How do you grip a protein surface where greasy side chains sit among negative charges? Covering the hydrophobic ones is favorable, but stripping water from a neighboring carboxylate is costly unless it finds a new partner. That is the problem posed by a mostly helical face of our target, a plasmid stabilization system protein from Shewanella.

The target sequence: MSVVKLEYTKTFEDTVNSAISHYSQWNEEIAVIERIEAVIDAFEVSVMQNPLSHSLCQELVELGVTQVRHAIKEDFRILYEVSYVSGEVLITVLLFLSQRQSIQNQLINHCLVYK

The starting binder, a 126-residue nanobody: EVQLLESGGGLVQAGDSLRLSCAASGRTDSVKAMGWFRQAPGKEREFVAAIKLSSGVTYYADSVKGRFTISRDNAKNTVYLQMNSLKPEDTAIYYCAAGRRLYFLENDEASGYDYWGQGTQVTVSS

Folding the sequences together gives this model.
């Protein structure tokens, strides 16, 4: 049986923290955290059951990046990729974005830092 | 209120295995993560492993990766820590912890967990 593992990048953690800080300017921090955690929990449940359950991120495909998938939950988008290491499935979670953010601009800013 | 009951500790020899259990009772619907910490005499409590109950995502301290496995049984509100290839340096009191928050988003140390068990002693003799 294949084992599914999930890892978060530093960039993902930074973008989650940025989202919390941003929305806490106008909302109770606890409520912002609970909403974001619910989105992340729902994402984790779906990809741990089926890593390929979300489509490729078309914006990235147009830039020649064909391995990144995106899960859309509420007003947020989670970018991730799936790889295979020693017979195991590894989910690498890359970015946490609002749906209103430019994916191209965010990828430029974070992909250069990500490496 | 959530109460945690640990079991499975004991005295073993280096190379042996042990399985710890932690059963949660009370208002367990609010618990999102459970995990294990340990504290050796004269040392600070350190993180061992954690699991998110809804997704099954796990986290391990580097010192136990590949030897310890955390797992869950949500129907029983119980998590397990399978400890293989035990070493004398694994000797400690092992504490079960449960939290209402996502562990990694708070730079989780012990402060990220809301509920704690009484601890169970694990002693690994050479």
């Amino acid at each position: 049986m294949s084992v599914v593992k999930l890892e978060y990048t530093k960039t993902f953690e930074d973008t989650v923290n940025s989202a919390i800080s941003h929305y806490s300017q106008w909302n109770e921090e606890i409520a912002v955290i609970e909403r974001i955690e619910a989105v992340i929990d729902a994402f984790e449940v779906s990809v741990m059951q089926n890593p390929l359950s979300h489509s490729l991120c078309q914006e990235l495909v147009e830039l020649g990046v064909t391995q990144v998938r995106h899960a859309i939950k509420e007003d947020f988008r989670i970018l991730y990729e799936v790889s295979y290491v020693s017979g195991e499935v590894l989910i690498t979670v890359l970015l946490f974005l609002s749906q209103r953010q430019s994916i191209q601009n965010q990828l430029i800013n974070h992909c250069l830092v990500y490496k | 209120e959530v109460q945690l009951l640990e079991s499975g500790g004991g005295l073993v020899q280096a190379g042996d295995s042990l399985r710890l259990s932690c059963a949660a009772s009370g208002r367990t619907d609010s618990v999102k993560a459970m995990g294990w910490f340990r504290q050796a005499p004269g040392k600070e409590r350190e993180f061992v492993a954690a699991i998110k109950l809804s997704s099954g995502v796990t986290y391990y301290a580097d010192s136990v990766k590949g030897r310890f496995t955390i797992s869950r049984d949500n129907a029983k509100n119980t998590v397990y820590l399978q400890m293989n290839s035990l070493k004398p340096e694994d000797t400690a009191i092992y504490y079960c912890a449960a939290g209402r928050r996502l562990y990694f988003l708070e730079n989780d140390e012990a402060s990220g967990y809301d509920y704690w068990g009484q601890g169970t002693q694990v002693t690994v003799s050479s």

Residues are numbered sequentially along each chain, not by an antibody scheme, and every edit is to the binder. All structures and outcomes here are computed rather than measured, with each edit's effect inferred from a modelled interface.

At the start, the binder's CDR2 loop gathers Lys52, Ser55 and Val57 around target Glu44. In CDR3, Arg101 pairs with target Glu37, while Phe104 and Leu105 rest on hydrophobic side chains. Each candidate is built from the best design so far and compared with it.

Is binding to the target diminished in the Ser55Tyr + Val57Trp candidate?

Prediction: Yes, greatly. Ser55 originally hydrogen-bonds to target Glu44, and Val57 fits against target Leu6, Glu44 and Met48. With two large aromatics in their place, the binder cannot be placed reliably. Crowding is plausible, though neither edit can be singled out.

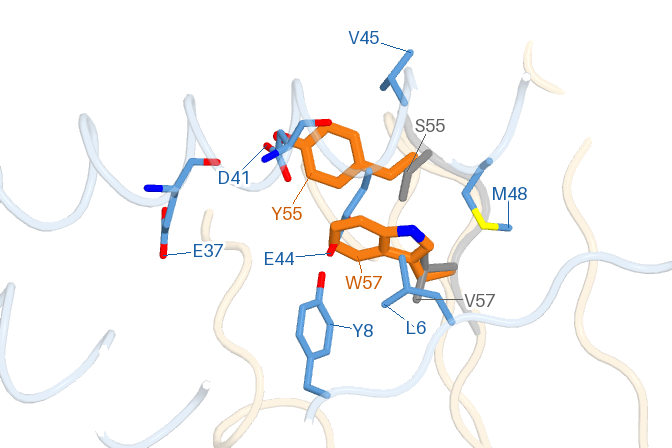
Ser55Tyr + Val57Trp laid onto the earlier pose near target Glu44, Val45 and Met48, with old side chains gray, new ones orange and target residues blue. Each close-up shows one of several predicted models, with close polar atoms joined by dashes; the text counts only contacts that most of the models share.

Does Gly99Ser reduce how well the binder holds on?

Prediction: No, the hold becomes firmer, and the edit is carried forward. Neither residue at this CDR3 position keeps in touch with the target, so direct contacts don't explain the gain. Serine is less flexible than glycine and may steady the loop.

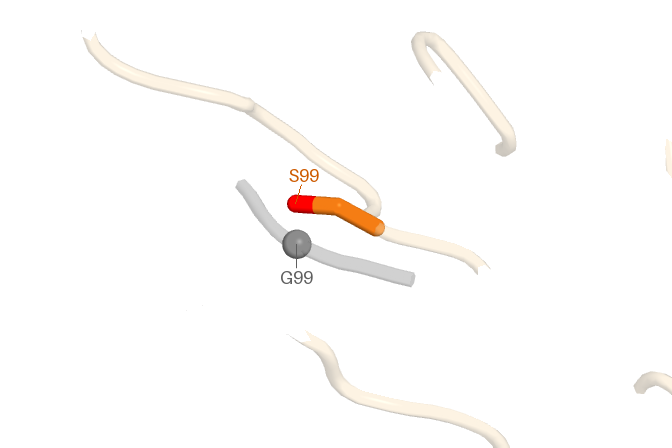
Gly99Ser, with no target residue close enough to draw.

Where does Val57Leu belong: stronger binder, weaker binder or no change?

Prediction: Much weaker binder. Leucine still reaches target Leu6 and Met48 but leaves Glu44, and the binder shifts. Despite some new contacts, Lys52 loses a salt bridge to target Asp41 and Phe104 a backbone hydrogen bond to target Glu37. The longer side chain seems to fit poorly here.

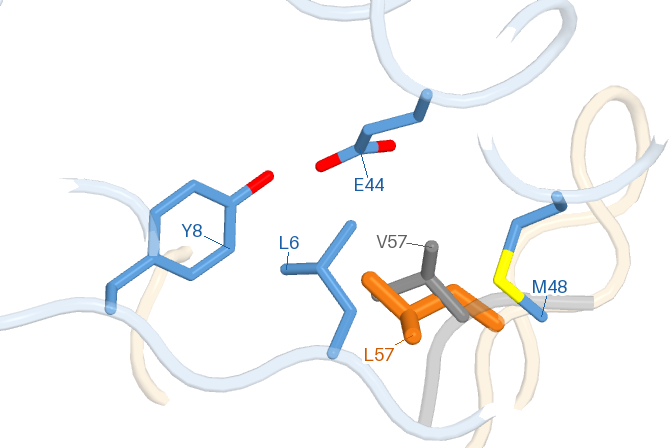
Val57Leu beside target Leu6, Tyr8, Glu44 and Met48.

What happens to binding if we go with Phe104Tyr?

Prediction: It gets weaker. Phenylalanine lies against target Tyr8, Phe12, Glu13 and Ile40. Tyrosine keeps only the last of these and moves toward target Val16 and Ile20, perhaps because its hydroxyl is hard to accommodate in the original, largely nonpolar spot.

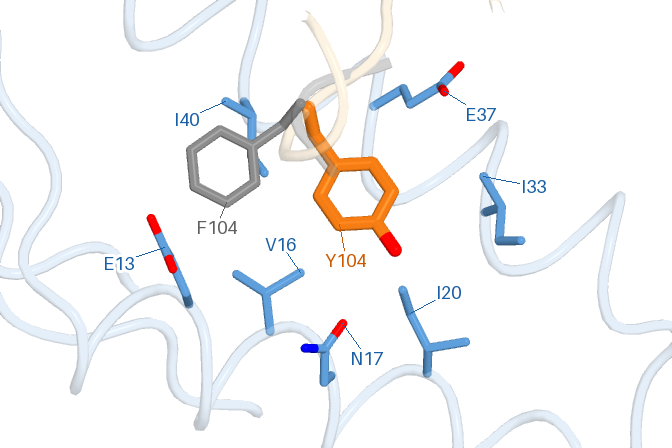
Phe104Tyr among target Val16, Ile20 and Ile40.

Does Arg100Thr + Glu106Tyr + Asp108Asn + Ala110Glu make the nanobody bind better?

Prediction: No, it binds worse. None of these CDR3 positions engages the target consistently, before or after, and CDR2 actually gains hydrogen bonds to target Asp41 and Glu44. The contacts leave this loss unexplained.

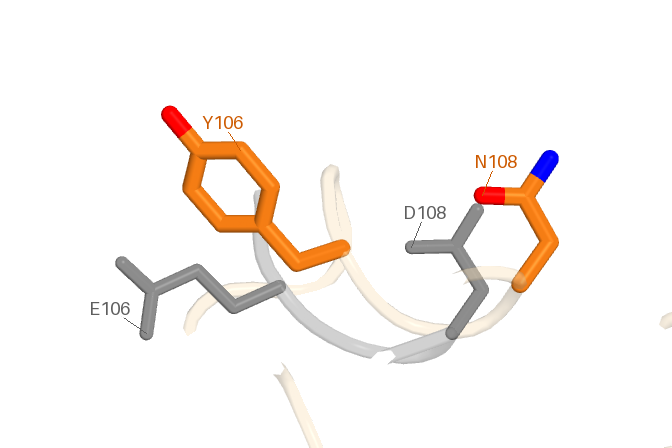
Glu106Tyr and Asp108Asn, with no target residue near enough to show.

Is binding diminished with Leu102Ala + Tyr103Pro?

Prediction: No, it is about the same. Proline gives up tyrosine's packing against target Ile33 and only grazes Glu37, while alanine finds target Asp41. Arg101 gains a salt bridge to target Glu37 as Lys52 loses one to target Asp41. The trades appear to cancel, and the candidate is not adopted.

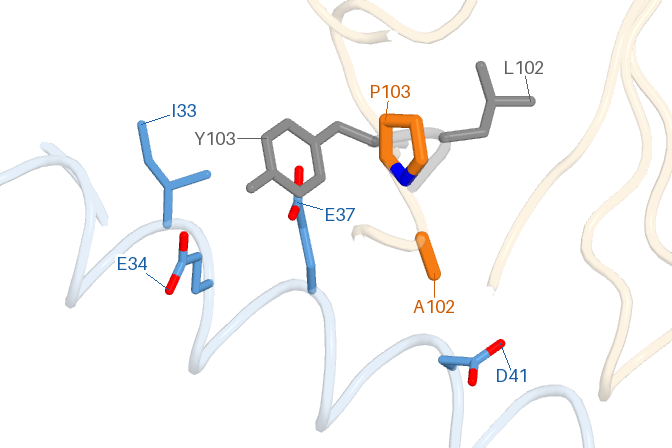
Leu102Ala + Tyr103Pro beside target Ile33, Glu34, Glu37 and Asp41.

Might Asp29Phe + Asn107Arg loosen the binder's hold?

Prediction: No, the hold tightens, and both edits join Gly99Ser in the best design so far. Asn107 has no lasting partner, whereas the longer, positively charged arginine forms a salt bridge with target Glu13. Position 29, in CDR1, makes no stable contact either way. The bridge is the visible explanation, but this candidate cannot separate the two edits.

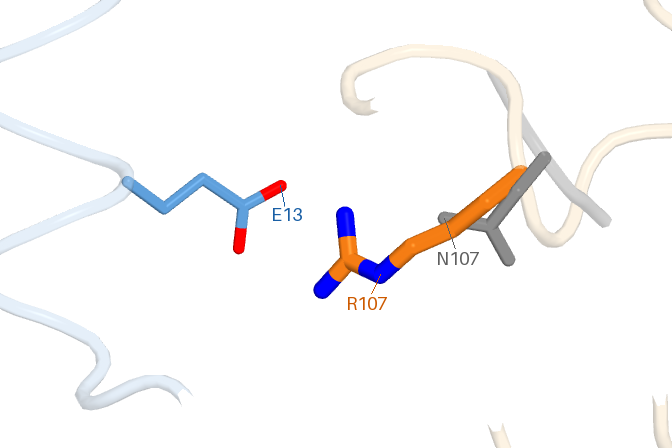
Asn107Arg and target Glu13.

Stronger, weaker or unchanged: which bin takes Ser54Arg + Leu102Ala + Tyr103Pro + Glu106Tyr?

Prediction: Stronger binder, and all four edits are kept. Where Ser54 only brushes target Val45, arginine lies against it and forms a salt bridge with target Asp41, which Lys52 lets go. Ala102 also touches that aspartate, and Arg101 pairs with target Glu37.

Proline surrenders Tyr103's contacts with target Ile33 and Glu34, but Tyr106 now covers that isoleucine. Since the edits at 102 and 103 are neutral in the earlier background, the new charge pair and aromatic packing may supply the gain, though no single edit is isolated.

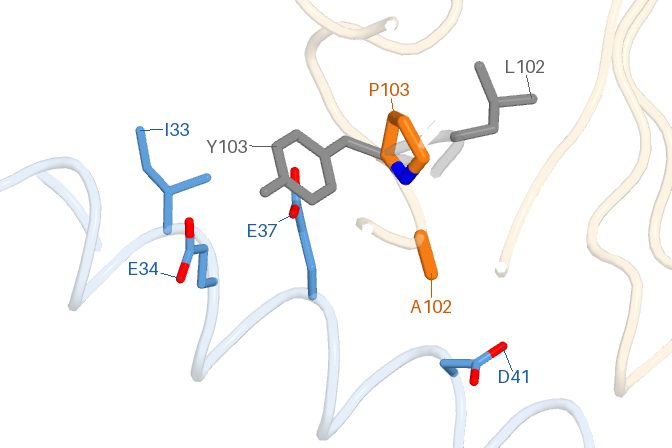
The Leu102Ala and Tyr103Pro edits near target Ile33, Glu34, Glu37 and Asp41.

Does Ser55Tyr on its own improve binding?

Prediction: No, it binds far worse. Serine sits against target Glu44 and Val45, while tyrosine stretches to target Met48 and hydrogen-bonds with Gln49. Meanwhile Arg54 loses both its partners, and Val57 leaves target Glu44. The bulky ring apparently gains its contacts at its neighbors' expense.

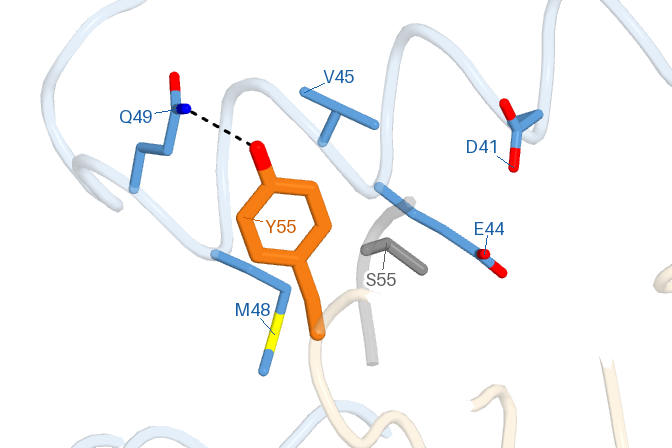
Ser55Tyr with target Glu44, Val45, Met48 and Gln49.

What does Arg101Phe do to binding?

Prediction: Binding gets much weaker. Both side chains lean on target Glu34, but phenylalanine cannot replace the salt bridge to target Glu37. New packing elsewhere fails to compensate, suggesting that this acidic stretch of helix favors a charged partner.

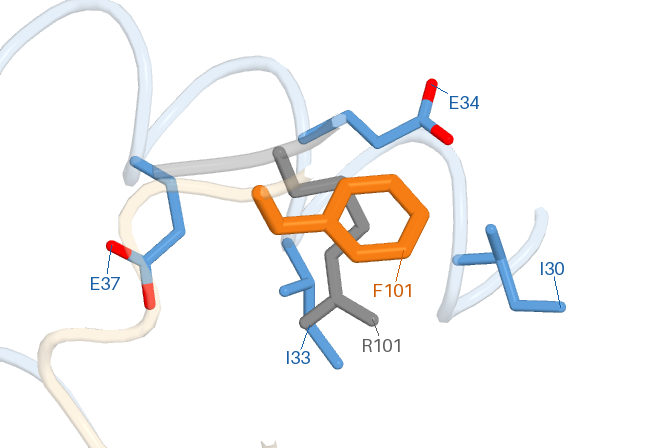
Arg101Phe facing target Ile30, Ile33, Glu34 and Glu37.

Is binding diminished in the Ser55Thr + Leu105Met candidate?

Prediction: Yes, sharply. Threonine keeps serine's packing and adds a hydrogen bond to target Glu44. Methionine trades target Glu13 for Ile20, and Ala102 comes away from target Asp41. These modest changes don't readily explain so large a drop, and either edit could be responsible.

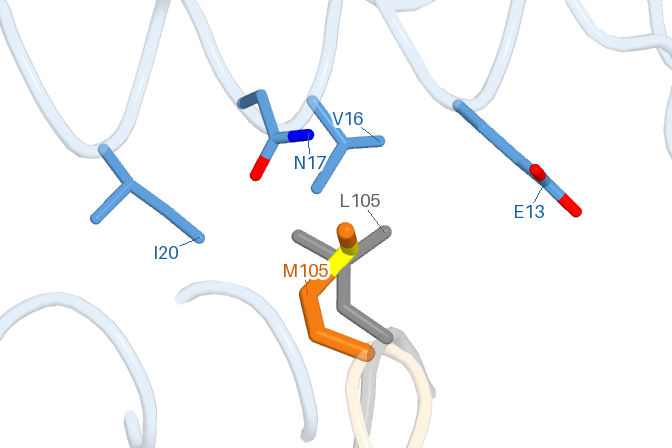
Leu105Met beside target Glu13, Val16, Asn17 and Ile20.

Does Arg107Asn reduce the binder's hold on the target?

Prediction: Yes, the hold is greatly reduced. Restoring asparagine removes the salt bridge to target Glu13 and puts nothing in its place. With Phe29 still present, this isolates the arginine and supports the idea that its charge pair matters.

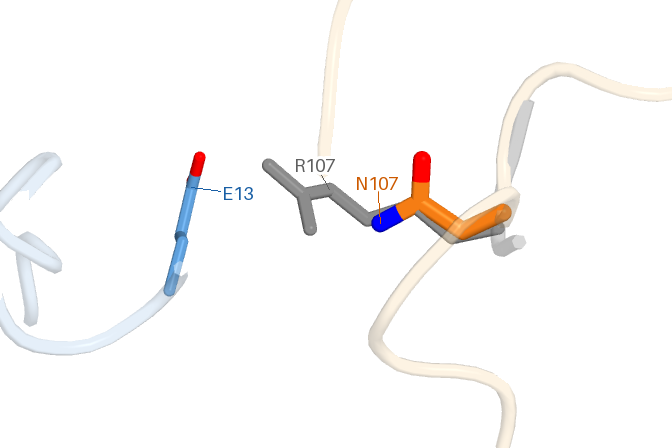
Arg107Asn and target Glu13.

How does Lys52Glu sort: stronger, weaker or no change?

Prediction: Much weaker. Lysine lies along target Glu44 and pairs with its charge, whereas the glutamate version yields no trustworthy bound arrangement. Putting one carboxylate opposite another probably turns attraction into repulsion.

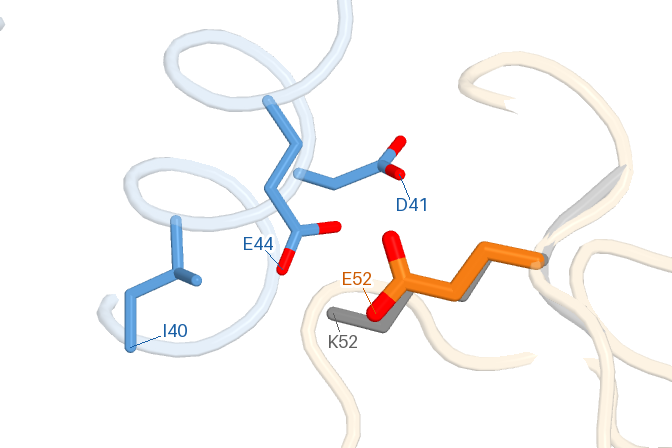
Lys52Glu laid onto the earlier pose, near target Ile40, Asp41 and Glu44.

What happens if we go with Ser55Gly + Tyr59Phe + Arg101Thr + Leu105Val?

Prediction: Binding weakens. Phe59 lacks the hydroxyl that bonds to target Glu44 and meets target Tyr8 instead, while Thr101 loses the bridge to target Glu37. The binder shifts, with Gly55 bonding backbone to backbone with target Leu6 and Val105 moving to target Ile20, Ile33 and Glu37. The lost bridge is a reasonable suspect, but too much changes to assign blame.

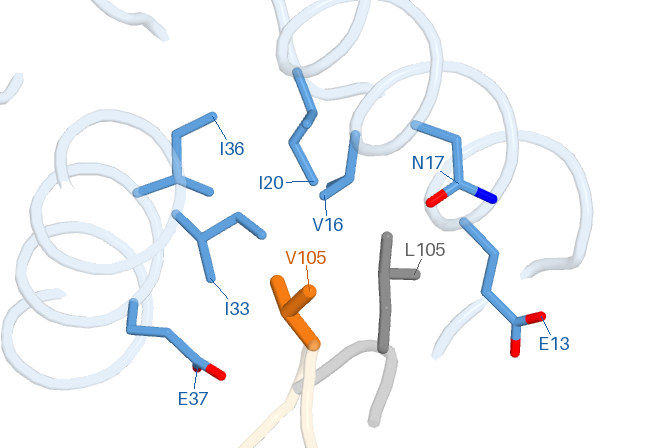
Leu105Val among target Val16, Ile20, Ile33 and Glu37.

Does Tyr106Leu + Arg107Ala make for better binding?

Prediction: No, it binds worse. Leucine drops tyrosine's contact with target Ile33, and alanine cannot pair with target Glu13. This agrees with a useful role for Arg107, although Tyr106's share remains unknown.

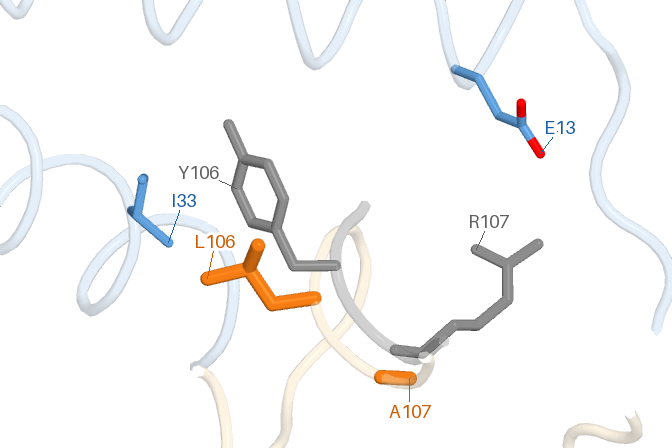
Tyr106Leu + Arg107Ala with target Glu13 and Ile33.

Is binding diminished by Tyr59Glu?

Prediction: No, it is essentially undiminished, and the best design so far stands. Tyrosine's hydrogen bond to target Glu44 disappears, and glutamate finds no regular partner. That bond seems dispensable, and the new charge may be tolerated because it stays clear of the target.

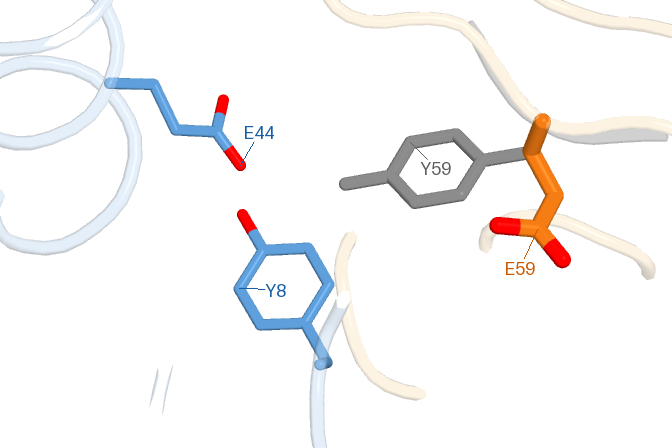
Tyr59Glu near target Tyr8 and Glu44.

Would Ser55Asp + Val57Ser + Phe104Tyr + Tyr106Arg weaken the hold?

Prediction: Yes, severely. The original residues cover much of the target's hydrophobic surface, including Phe12, Ile33, Ile40 and Met48. Their replacements are more polar, and one puts an acid beside target Glu44. Either feature could hurt, but no dependable pose emerges to show the new contacts.

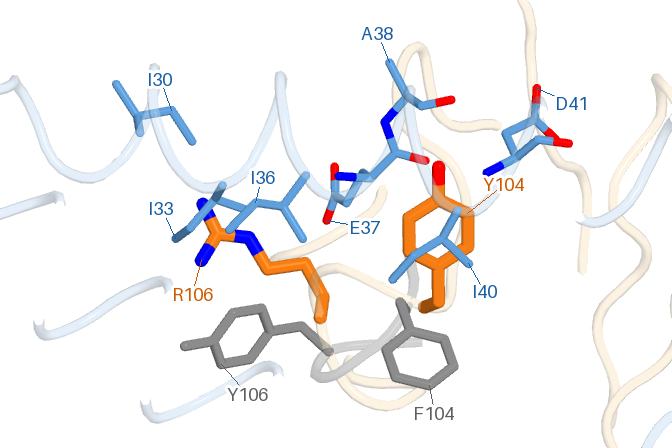
Phe104Tyr and Tyr106Arg laid onto the earlier pose, near target Ile33, Glu37 and Ile40.

Is Lys52Thr + Leu105Ile a stronger binder, a weaker one or no different?

Prediction: A much weaker one. Short, neutral threonine hardly reaches target Glu44, so the salt bridge is gone. Isoleucine keeps target Val16 but exchanges Glu13 and Asn17 for Ile20, Ile33 and Glu37. The result fits a need for positive charge at position 52, though the isoleucine may contribute too.

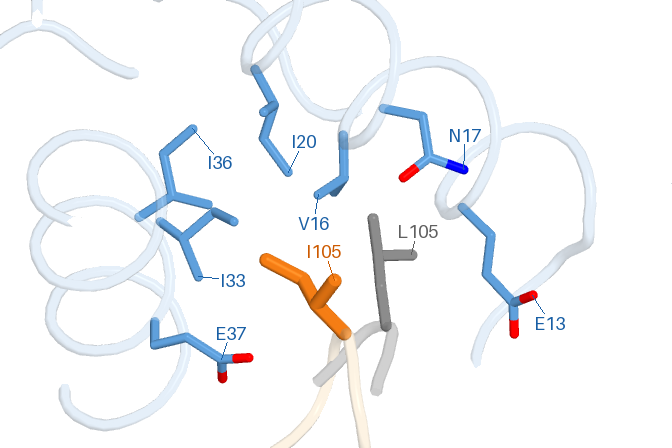
Leu105Ile among target Val16, Ile20, Ile33 and Glu37.

The best design overall is therefore Asp29Phe + Ser54Arg + Gly99Ser + Leu102Ala + Tyr103Pro + Glu106Tyr + Asn107Arg. It is predicted to bind far better than the starting nanobody, with a confidently modelled interface.

Its sequence: EVQLLESGGGLVQAGDSLRLSCAASGRTFSVKAMGWFRQAPGKEREFVAAIKLRSGVTYYADSVKGRFTISRDNAKNTVYLQMNSLKPEDTAIYYCAASRRAPFLYRDEASGYDYWGQGTQVTVSS

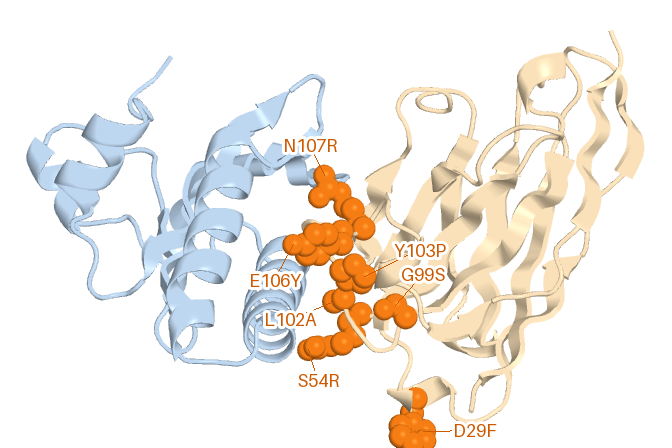
The whole final complex, with the target pale blue, the binder pale orange and side chains that differ from the start as orange spheres.

So what does this target want? The predictions favor long, positively charged side chains placed opposite its acids. Single edits support Lys52 against target Glu44, Arg101 against target Glu37 and Arg107 against target Glu13. Arg54 against target Asp41 fits the pattern, though its evidence comes only from a group of edits.

Between those charges, the predictions favor closely fitted packing: phenylalanine at 104 for the patch around target Tyr8, Phe12 and Ile40, a compact valine at 57 beside target Met48, and a small serine at 55. Leu105 on target Val16 and Tyr106 on target Ile33 are reasonable to keep, though neither is tested alone. Serine at 99 is favored without any lasting contact, while position 59 appears more forgiving.

The changes to avoid, by these predictions, are removing or reversing the paired positive charges, adding bulk at 55 or 57, and putting a hydroxyl on the ring at 104. On this surface, an extra hydrogen bond or hydrophobic contact is not expected to help much if it displaces a well-placed salt bridge.